Interviewer: The target is an HMA domain-containing protein from a Chitinophagaceae bacterium: MKNILATLLLSFFLMGISCEKTGVTYTTEPFRVKIISEICGTAVVQIQDEVFYKYGTDGFIKEGVTYNHVFTTQFSCADLAKLQSLTANKTGLVIKIQLINSAIVEPNCVRCEATVSNAPSLFQHLSLTQDWSN

The starting binder is an antibody Fv: VH: EVQLEESGGGLVTPGGSLRLSCAASGYTIKFSAMSWVRQTPEKRLEWVAFISFDGSEKSYPDTVKGRFTISRDDAKNTLYLQMSSLQSEDTAMYYCTRRARFTMKYWGRGTTLTVSS VL: QAVVTQESALTTSPGETVTLTCRSSTGAVTNFEAVNWVQEKPDHLFTGLIGARNNLAAGVPVRFSGSLIGGKAALTITGAQTEDEAIYFCALGRNNVYVFGGGTKLTVL

Backbone model:
Amino acid sequence: MKNILATLLLSFFLMGISCEKTGVTYTTEPFRVKIISEICGTAVVQIQDEVFYKYGTDGFIKEGVTYNHVFTTQFSCADLAKLQSLTANKTGLVIKIQLINSAIVEPNCVRCEATVSNAPSLFQHLSLTQDWSN
Amino acid sequence: EVQLEESGGGLVTPGGSLRLSCAASGYTIKFSAMSWVRQTPEKRLEWVAFISFDGSEKSYPDTVKGRFTISRDDAKNTLYLQMSSLQSEDTAMYYCTRRARFTMKYWGRGTTLTVSS
Amino acid sequence: QAVVTQESALTTSPGETVTLTCRSSTGAVTNFEAVNWVQEKPDHLFTGLIGARNNLAAGVPVRFSGSLIGGKAALTITGAQTEDEAIYFCALGRNNVYVFGGGTKLTVL
């Protein structure tokens, strides 16, 4: 009885966390990142919350400035549309995200295959949280 | 179905010139970065040219810089490699490759260039 | 210019986990070296598996993964299958400039 109830509560919690991102699992609690550079939904982002620095790397150089606690990511088409609805220039924007275990499957998503110069090879999949712009 | 088909290889004497072509079908190259990679007779792979999706960036290793020029014609869905001042070390099977999600995911079947007297 | 070194051959069995490595003569592979893993099957059939070190290409089986281990790039096949028998090349570089390794022949018995 107790083991069955505990298992159901854990399964319900995990299902609740991923209900709007079918086919992916959140691997972290939410945290903030700043967009340092972005092209066609590919971005280098800087972690803003110290407890999450372990998910980034140091030494990204853009225009002579060194950025630490960064990783490379690629926004889903849906999340990119949310960002674009707010601003055309995403550089400097602070957003709330969660890391996810794999890319979100989007069969009709078409994007250019650009890269950010000198981007770290450390790549993380992420999604915007519901309160991403706060 | 995505397909890349190289053509234009052949036998050339040292100092000669040749243009390779890569025709794409089953998708448009308009959104893709493209590269040329060669496999030498010793079976080593060597990257020889890169072009960004919009053609604004091109890059080459020092071994071919100044002699090779990559270009794209998105209306014809075709990638090119113009080669000049060819040397015996340029003898190889030449592949075009399409970038997808940071990888050189799609490759052609290759075209052979032989440079000899 | 860097020399990129891979195991020349490895043998595994169906269902086993196998790891291929890729190292640079210039030092440890860092978080700023882009890593591509490319599979060659018979008759010069090339396909890319991994880019940006750990980003799995669409349609590639999830048993393939990329990582850094001990300053080397690594390709791991978790639960190898007979169709995974192939030659595997790594390429190390930055800003779309790459140097290929010599390739690893993987045999699955």
């Amino acid at each position: 009885m107790k083991n069955i109830l505990a298992t159901l509560l854990l399964s319900f919690f995990l299902m609740g966390i991923s209900c709007e991102k079918t086919g992916v699992t959140y691997t972290t609690e939410p945290f903030r990142v700043k967009i340092i550079s972005e092209i066609c939904g590919t971005a280098v982002v800087q972690i803003q919350d110290e407890v999450f620095y372990k998910y980034g790397t140091d030494g990204f150089i853009k225009e002579g400035v060194t950025y630490n606690h960064v990783f490379t990511t690629q926004f889903s088409c849906a999340d990119l549309a949310k960002l674009q609805s707010l601003t055309a220039n995403k550089t400097g924007l602070v957003i709330k995200i969660q890391l996810i275990n794999s890319a979100i499957v989007e069969p009709n998503c078409v994007r250019c295959e650009a890269t950010v110069s000198n981007a770290p090879s450390l790549f993380q999949h992420l999604s915007l949280t519901q309160d991403w712009s706060n | 179905e995505v397909q890349l088909e190289e053509s234009g290889g052949g036998l050339v004497t040292p100092g000669g010139s040749l243009r390779l072509s890569c025709a794409a079908s089953g998708y448009t190259i308009k959104f893709s970065a493209m590269s040329w990679v060669r496999q030498t007779p010793e079976k080593r792979l060597e990257w020889v040219a890169f072009i960004s999706f919009d053609g604004s960036e091109k890059s080459y290793p020092d071994t071919v810089k100044g002699r090779f020029t990559i270009s794209r014609d998105d209306a014809k869905n075709t990638l090119y490699l113009q080669m000049s001042s060819l040397q015996s070390e340029d003898t190889a099977m030449y592949y075009c490759t399409r970038r997808a999600r940071f990888t050189m995911k799609y490759w052609g079947r290759g075209t052979t260039l032989t440079v000899s007297s | 210019q860097a020399v990129v070194t891979q195991e020349s051959a490895l043998t595994t069995s169906p269902g086993e986990t196998v790891t291929l490595t890729c190292r640079s003569s210039t030092g440890a592979v860092t978080n700023f070296e882009a890593v591509n893993w490319v599979q060659e099957k018979p008759d010069h059939l090339f396909t890319g598996l991994i880019g940006a070190r750990n980003n799995l290409a669409a349609g590639v089986p999830v048993r393939f993964s990329g990582s850094l281990i001990g300053g080397k790039a690594a390709l791991t096949i978790t639960g190898a299958q007979t169709e995974d028998e192939a030659i595997y090349f790594c390429a190390l570089g930055r800003n779309n400039v790459y140097v290929f390794g010599g390739g690893t022949k993987l045999t699955v018995l």

Where do they meet?

Designer: On target strands bearing Thr42, Thr57 through Phe60, and Gln74, and on loop residues from Val110 to His125. The heavy chain mainly covers the early part of that stretch, and the light chain the later part. Numbering is sequential along each chain. All structures and binding effects here are computed predictions, not laboratory measurements.

Interviewer: What happens with light-chain Asn31 to Gln and Arg53 to Thr?

Designer: That candidate is predicted to weaken binding greatly. In the starting design, our incumbent, Asn31 in CDR-L1 hydrogen-bonds to target Thr57 and Ser121, while Arg53 in CDR-L2 rests against target Ser121 and Leu122. Gln may overreach and Thr fall short, but the new complex is too uncertain to tell.

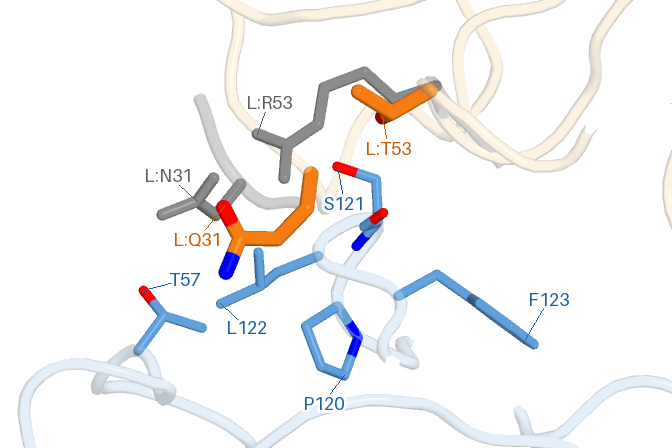
Light-chain Asn31 to Gln and Arg53 to Thr are overlaid on the incumbent's pose, with old side chains gray, new ones orange, and target residues including Thr57, Ser121 and Leu122 blue. These views use one predicted model apiece and draw its polar contacts as dashes; only those that persist from model to model count as bonds in the text.

Interviewer: And light-chain Asn31 to Lys with Phe32 to Thr?

Designer: It underperforms badly in silico, with no reliable placement. The Phe32 ring lies across target Thr57 through Phe60, Ala119 and Pro120, bridging strand and loop. Thr is probably too small for that, and Lys replaces a compact amide with a long, charged side chain.

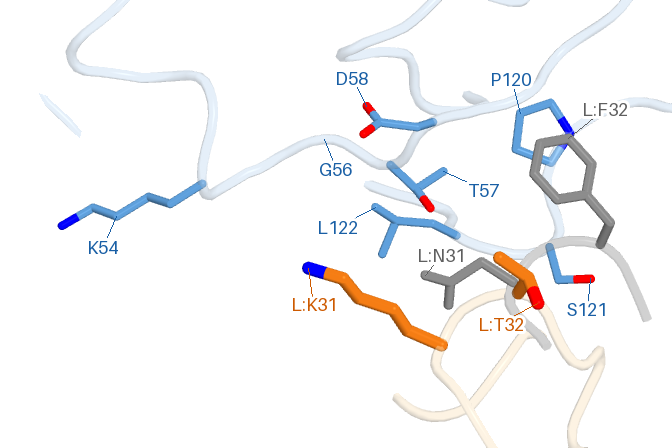
Light-chain Asn31 to Lys and Phe32 to Thr appear with target Thr57, Asp58, Pro120 and Ser121.

Interviewer: How about heavy-chain Phe31 to Arg with light-chain Asn95 to Ser?

Designer: Binding is predicted to weaken sharply. Phe31 in CDR-H1 covers hydrophobic target Val110 and Cys112, and Asn95 in CDR-L3 hydrogen-bonds to target Asn118. Arg may suit that patch poorly and Ser may lack reach, though the new contacts are unresolved.

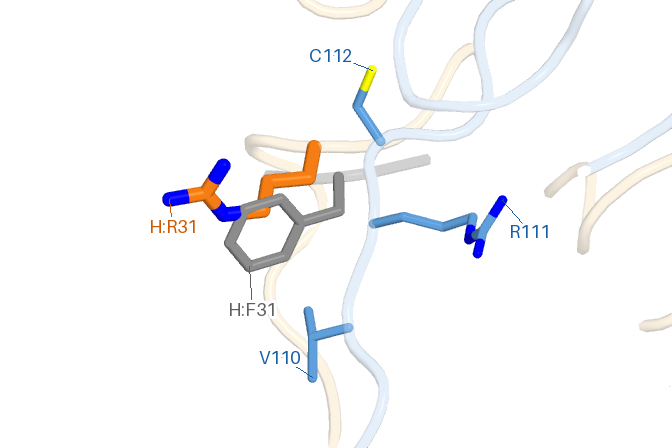
Heavy-chain Phe31 to Arg is overlaid on the incumbent's pose beside target Val110, Arg111 and Cys112.

Interviewer: Heavy-chain Arg101 to Trp, with light-chain Ala34 to Asp?

Designer: In silico, the pair greatly underperforms. Arg101 in CDR-H3 hydrogen-bonds to target Gln74 and, through its backbone, Glu113. Ala34 only grazes target Ser121. No dependable arrangement emerges, so the bulky ring and the added negative charge are both suspects.

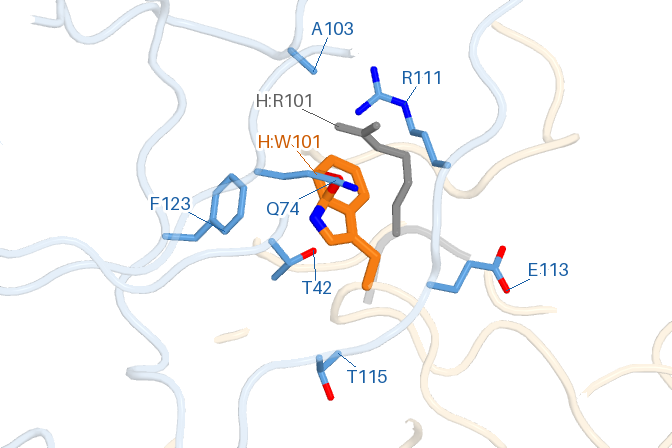
Heavy-chain Arg101 to Trp is shown with target Gln74, Arg111 and Glu113.

Interviewer: What about heavy-chain Phe31 to Gly and Phe102 to Thr?

Designer: They are predicted to weaken binding severely, leaving the pose uncertain. Phe102 in CDR-H3 nestles against target Thr42, Thr115 and Phe123, while Phe31 covers target Val110 and Cys112. Removing both rings probably sacrifices much hydrophobic contact.

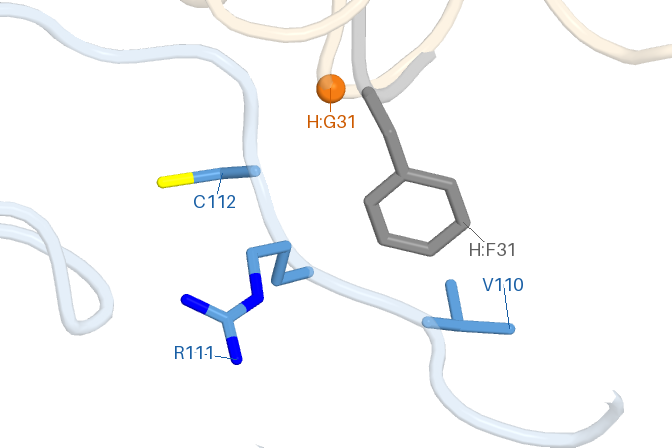
Heavy-chain Phe31 to Gly is superimposed on the incumbent's pose near target Val110, Arg111 and Cys112.

Interviewer: And heavy-chain Ala100 to Gly with light-chain Asn31 to His?

Designer: This candidate underperforms by a wide margin in silico. Ala100 only brushes target Glu113, but Gly could loosen CDR-H3. His might fit poorly where Asn meets target Thr57 and Ser121. Without a trustworthy pose, both ideas remain inferences.

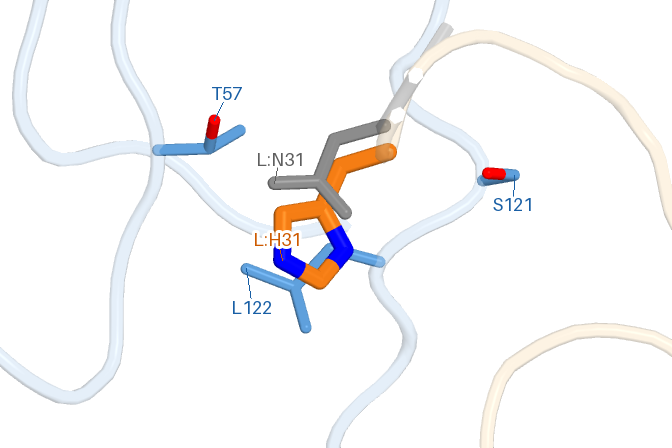
Light-chain Asn31 to His is drawn with target Thr57, Ser121 and Leu122.

Interviewer: What comes of heavy-chain Phe102 to Tyr and light-chain Asn31 to Gln?

Designer: Predicted binding weakens greatly, and the binder has no clear placement. The added hydroxyl could crowd the ring's site by target Thr42 and Phe123. However, Gln31 also appears in an earlier losing candidate, so Tyr cannot be singled out.

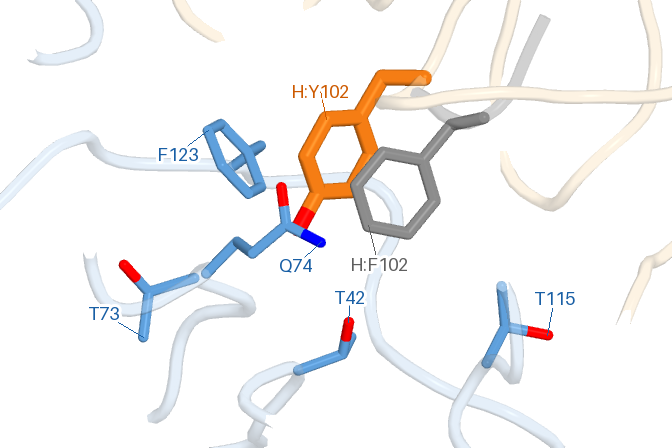
Heavy-chain Phe102 to Tyr appears among target Thr42, Gln74, Thr115 and Phe123.

Interviewer: Light-chain Ala52 to Met and Asn96 to Val?

Designer: Together they underperform heavily in silico. Ala52 in CDR-L2 lightly touches target Ser121 and Phe123, and Asn96 in CDR-L3 skims target Thr115. Such faint contacts do not explain the result, and the new pose is uncertain. Met may simply lack room.

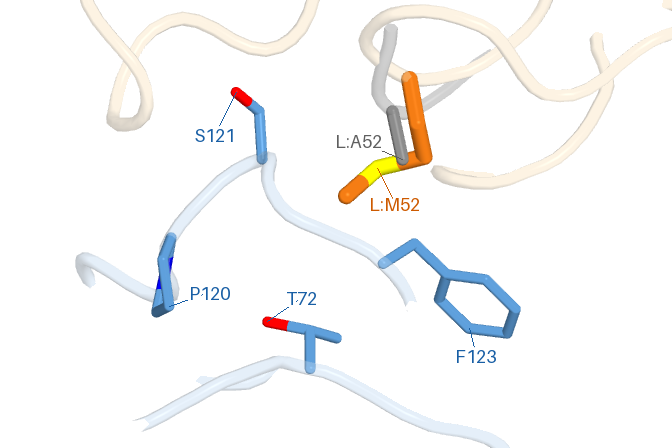
Light-chain Ala52 to Met is shown beside target Thr72, Ser121 and Phe123.

Interviewer: How does heavy-chain Glu57 to Asp fare with light-chain Phe32 to Tyr?

Designer: It is predicted to weaken binding drastically, conservative as both mutations are. Glu57 in CDR-H2 has no consistent target contact. The Phe32 site around target Phe60 and Pro120 may not accept a hydroxyl, but with the complex unresolved, an indirect effect of Asp remains possible.

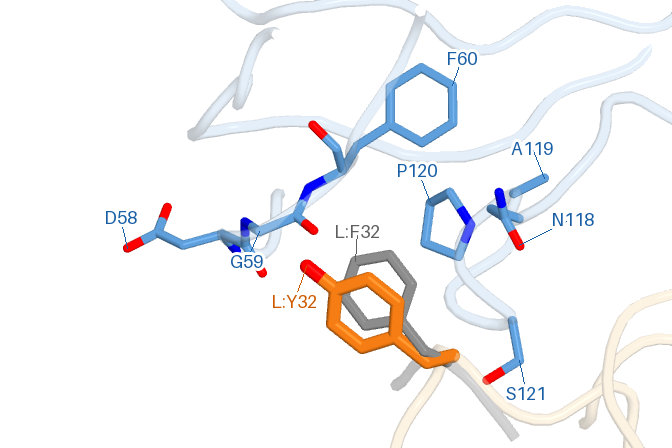
Light-chain Phe32 to Tyr is overlaid on the incumbent's pose against target Gly59, Phe60, Ala119 and Pro120.

Interviewer: And heavy-chain Arg101 to Leu with Phe102 to Pro?

Designer: The candidate underperforms severely in silico and finds no convincing pose. Leu cannot make Arg's side-chain hydrogen bond to target Gln74. Pro removes the ring beside target Phe123 and may distort CDR-H3.

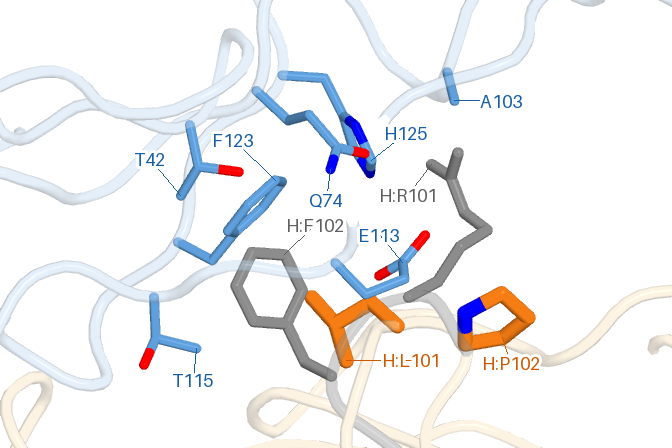
Heavy-chain Arg101 to Leu and Phe102 to Pro are laid over the incumbent's pose near target Thr42, Gln74, Glu113 and Phe123.

Interviewer: What about heavy-chain Phe53 to Tyr and Ala100 to Glu?

Designer: This pair is predicted to strengthen binding greatly, and both mutations enter the incumbent. In CDR-H2, Phe53 lies against target Cys112 and Ala114. Tyr keeps those contacts and extends to target Ile39, Cys40 and Glu113. Glu100, like Ala, scarcely meets target Glu113. The broader fit of Tyr is a plausible explanation, but neither mutation appears alone, so the credit stays with the pair.

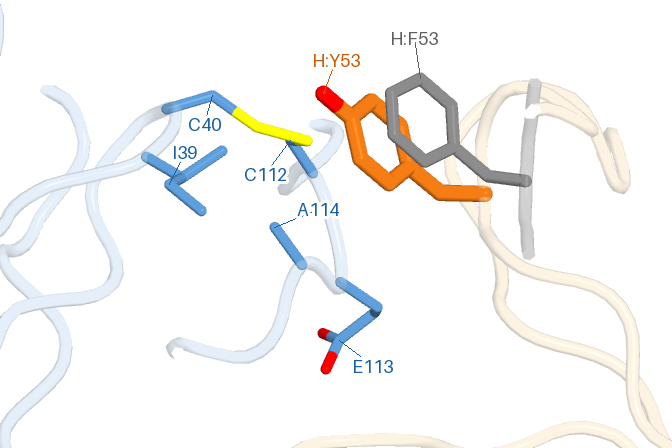
Heavy-chain Phe53 to Tyr is drawn with target Ile39, Cys40, Cys112, Glu113 and Ala114.

Interviewer: From there, heavy-chain Glu100 to Ala and Arg101 to Leu?

Designer: That greatly underperforms the new incumbent in silico, with no reliable pose. In the incumbent, Arg101 hydrogen-bonds to target Gln74 and leans on target Ala103 and Arg111, despite the latter's matching charge. Leu removes the repulsion but also the polar group, which may matter more. The simultaneous reversion leaves the value of Glu100 unsettled.

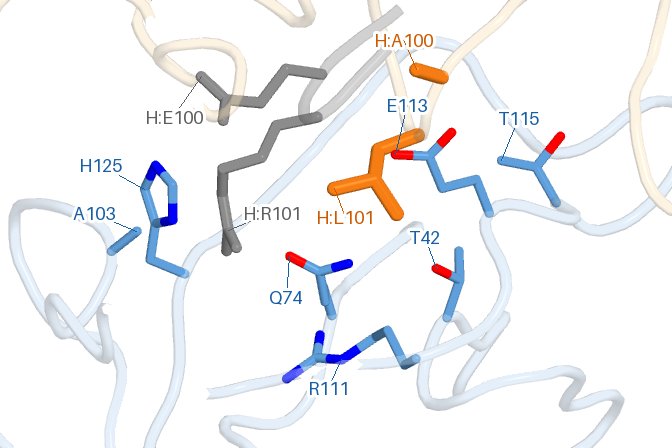
Heavy-chain Glu100 to Ala and Arg101 to Leu appear with target Gln74, Ala103, Arg111 and Glu113.

Interviewer: And heavy-chain Arg101 to Ser with Thr103 to Ile?

Designer: It outperforms the incumbent in silico, so both are carried forward. Ser101 preserves the hydrogen bonds to target Gln74 and Glu113 and adds one to target Arg111. Replacing a repelling charge with a small polar partner probably helps, although light-chain Phe32 loses contact with target Asp58. Heavy-chain residue 103 makes no lasting target contact as Thr or Ile, but could influence the loop's shape.

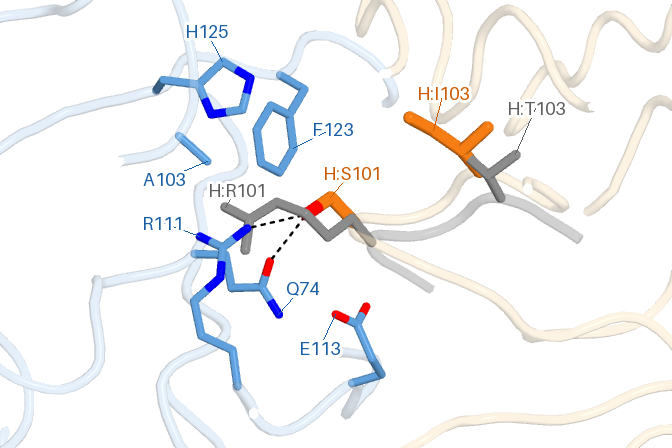
Heavy-chain Arg101 to Ser and Thr103 to Ile are shown with target Gln74, Arg111 and Glu113.

Interviewer: How about heavy-chain Ser101 to Phe with light-chain Asn31 to Thr?

Designer: Binding is predicted to weaken, so the incumbent stays. Thr31 reproduces Asn's contacts with target Thr57 and Ser121. Phe101 keeps the backbone bond to target Glu113 and presses against target Gln74, Ala103, Arg111 and His125, but gives up Ser's side-chain hydrogen bonds. Elsewhere, target Glu113 gains a salt bridge with heavy-chain Arg99 and a hydrogen bond from the heavy-chain Phe102 backbone, and light-chain Phe32 regains target Asp58. Those gains apparently fail to offset covering polar groups with a nonpolar ring, though Thr may also carry a cost.

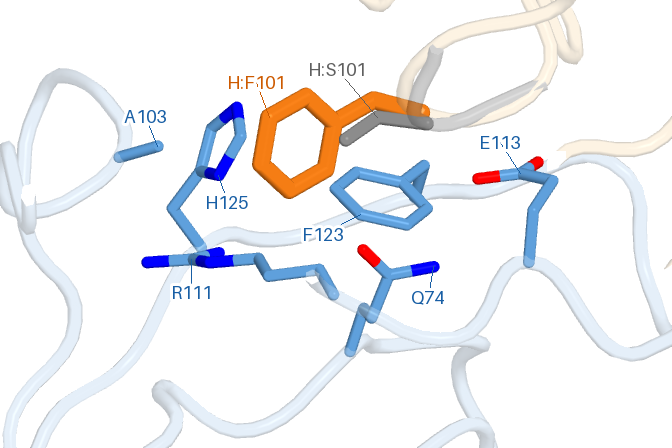
Heavy-chain Ser101 to Phe appears among target Gln74, Ala103, Arg111 and His125.

Interviewer: Which design comes out best overall?

Designer: The one carrying heavy-chain Phe53 to Tyr, Ala100 to Glu, Arg101 to Ser and Thr103 to Ile, with the light chain unchanged. It far outperforms the start in silico, and its interface is confidently modelled: VH: EVQLEESGGGLVTPGGSLRLSCAASGYTIKFSAMSWVRQTPEKRLEWVAFISYDGSEKSYPDTVKGRFTISRDDAKNTLYLQMSSLQSEDTAMYYCTRRESFIMKYWGRGTTLTVSS VL: QAVVTQESALTTSPGETVTLTCRSSTGAVTNFEAVNWVQEKPDHLFTGLIGARNNLAAGVPVRFSGSLIGGKAALTITGAQTEDEAIYFCALGRNNVYVFGGGTKLTVL

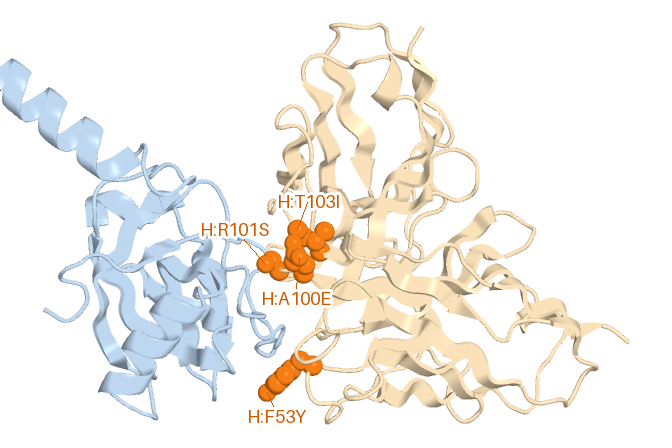
The whole final complex shows the target in pale blue and the binder in pale orange, with side chains that differ from the start as orange spheres.

Interviewer: What does this target want from a binder?

Designer: The predictions favor aromatic rings on its hydrophobic patches: heavy-chain Phe31 and Tyr53 around target Cys112, heavy-chain Phe102 against target Thr42 and Phe123, and light-chain Phe32 over target Phe60 and Pro120. Alongside these, they favor compact hydrogen-bonding residues: heavy-chain Ser101 for target Gln74 and Arg111, light-chain Asn31 for target Thr57 and Ser121, and light-chain Asn95 for target Asn118. Backbone pairing with target Glu113 and Ser121 appears to anchor both chains.

Because the mutations come in pairs, individual warnings are tentative. Still, the predictions argue against stripping out those rings, placing longer or bulkier residues at light-chain 31, or assuming that Tyr can replace any Phe. At heavy-chain 101, they favor a small, neutral, polar side chain over either a hydrophobic one or a positive charge beside target Arg111.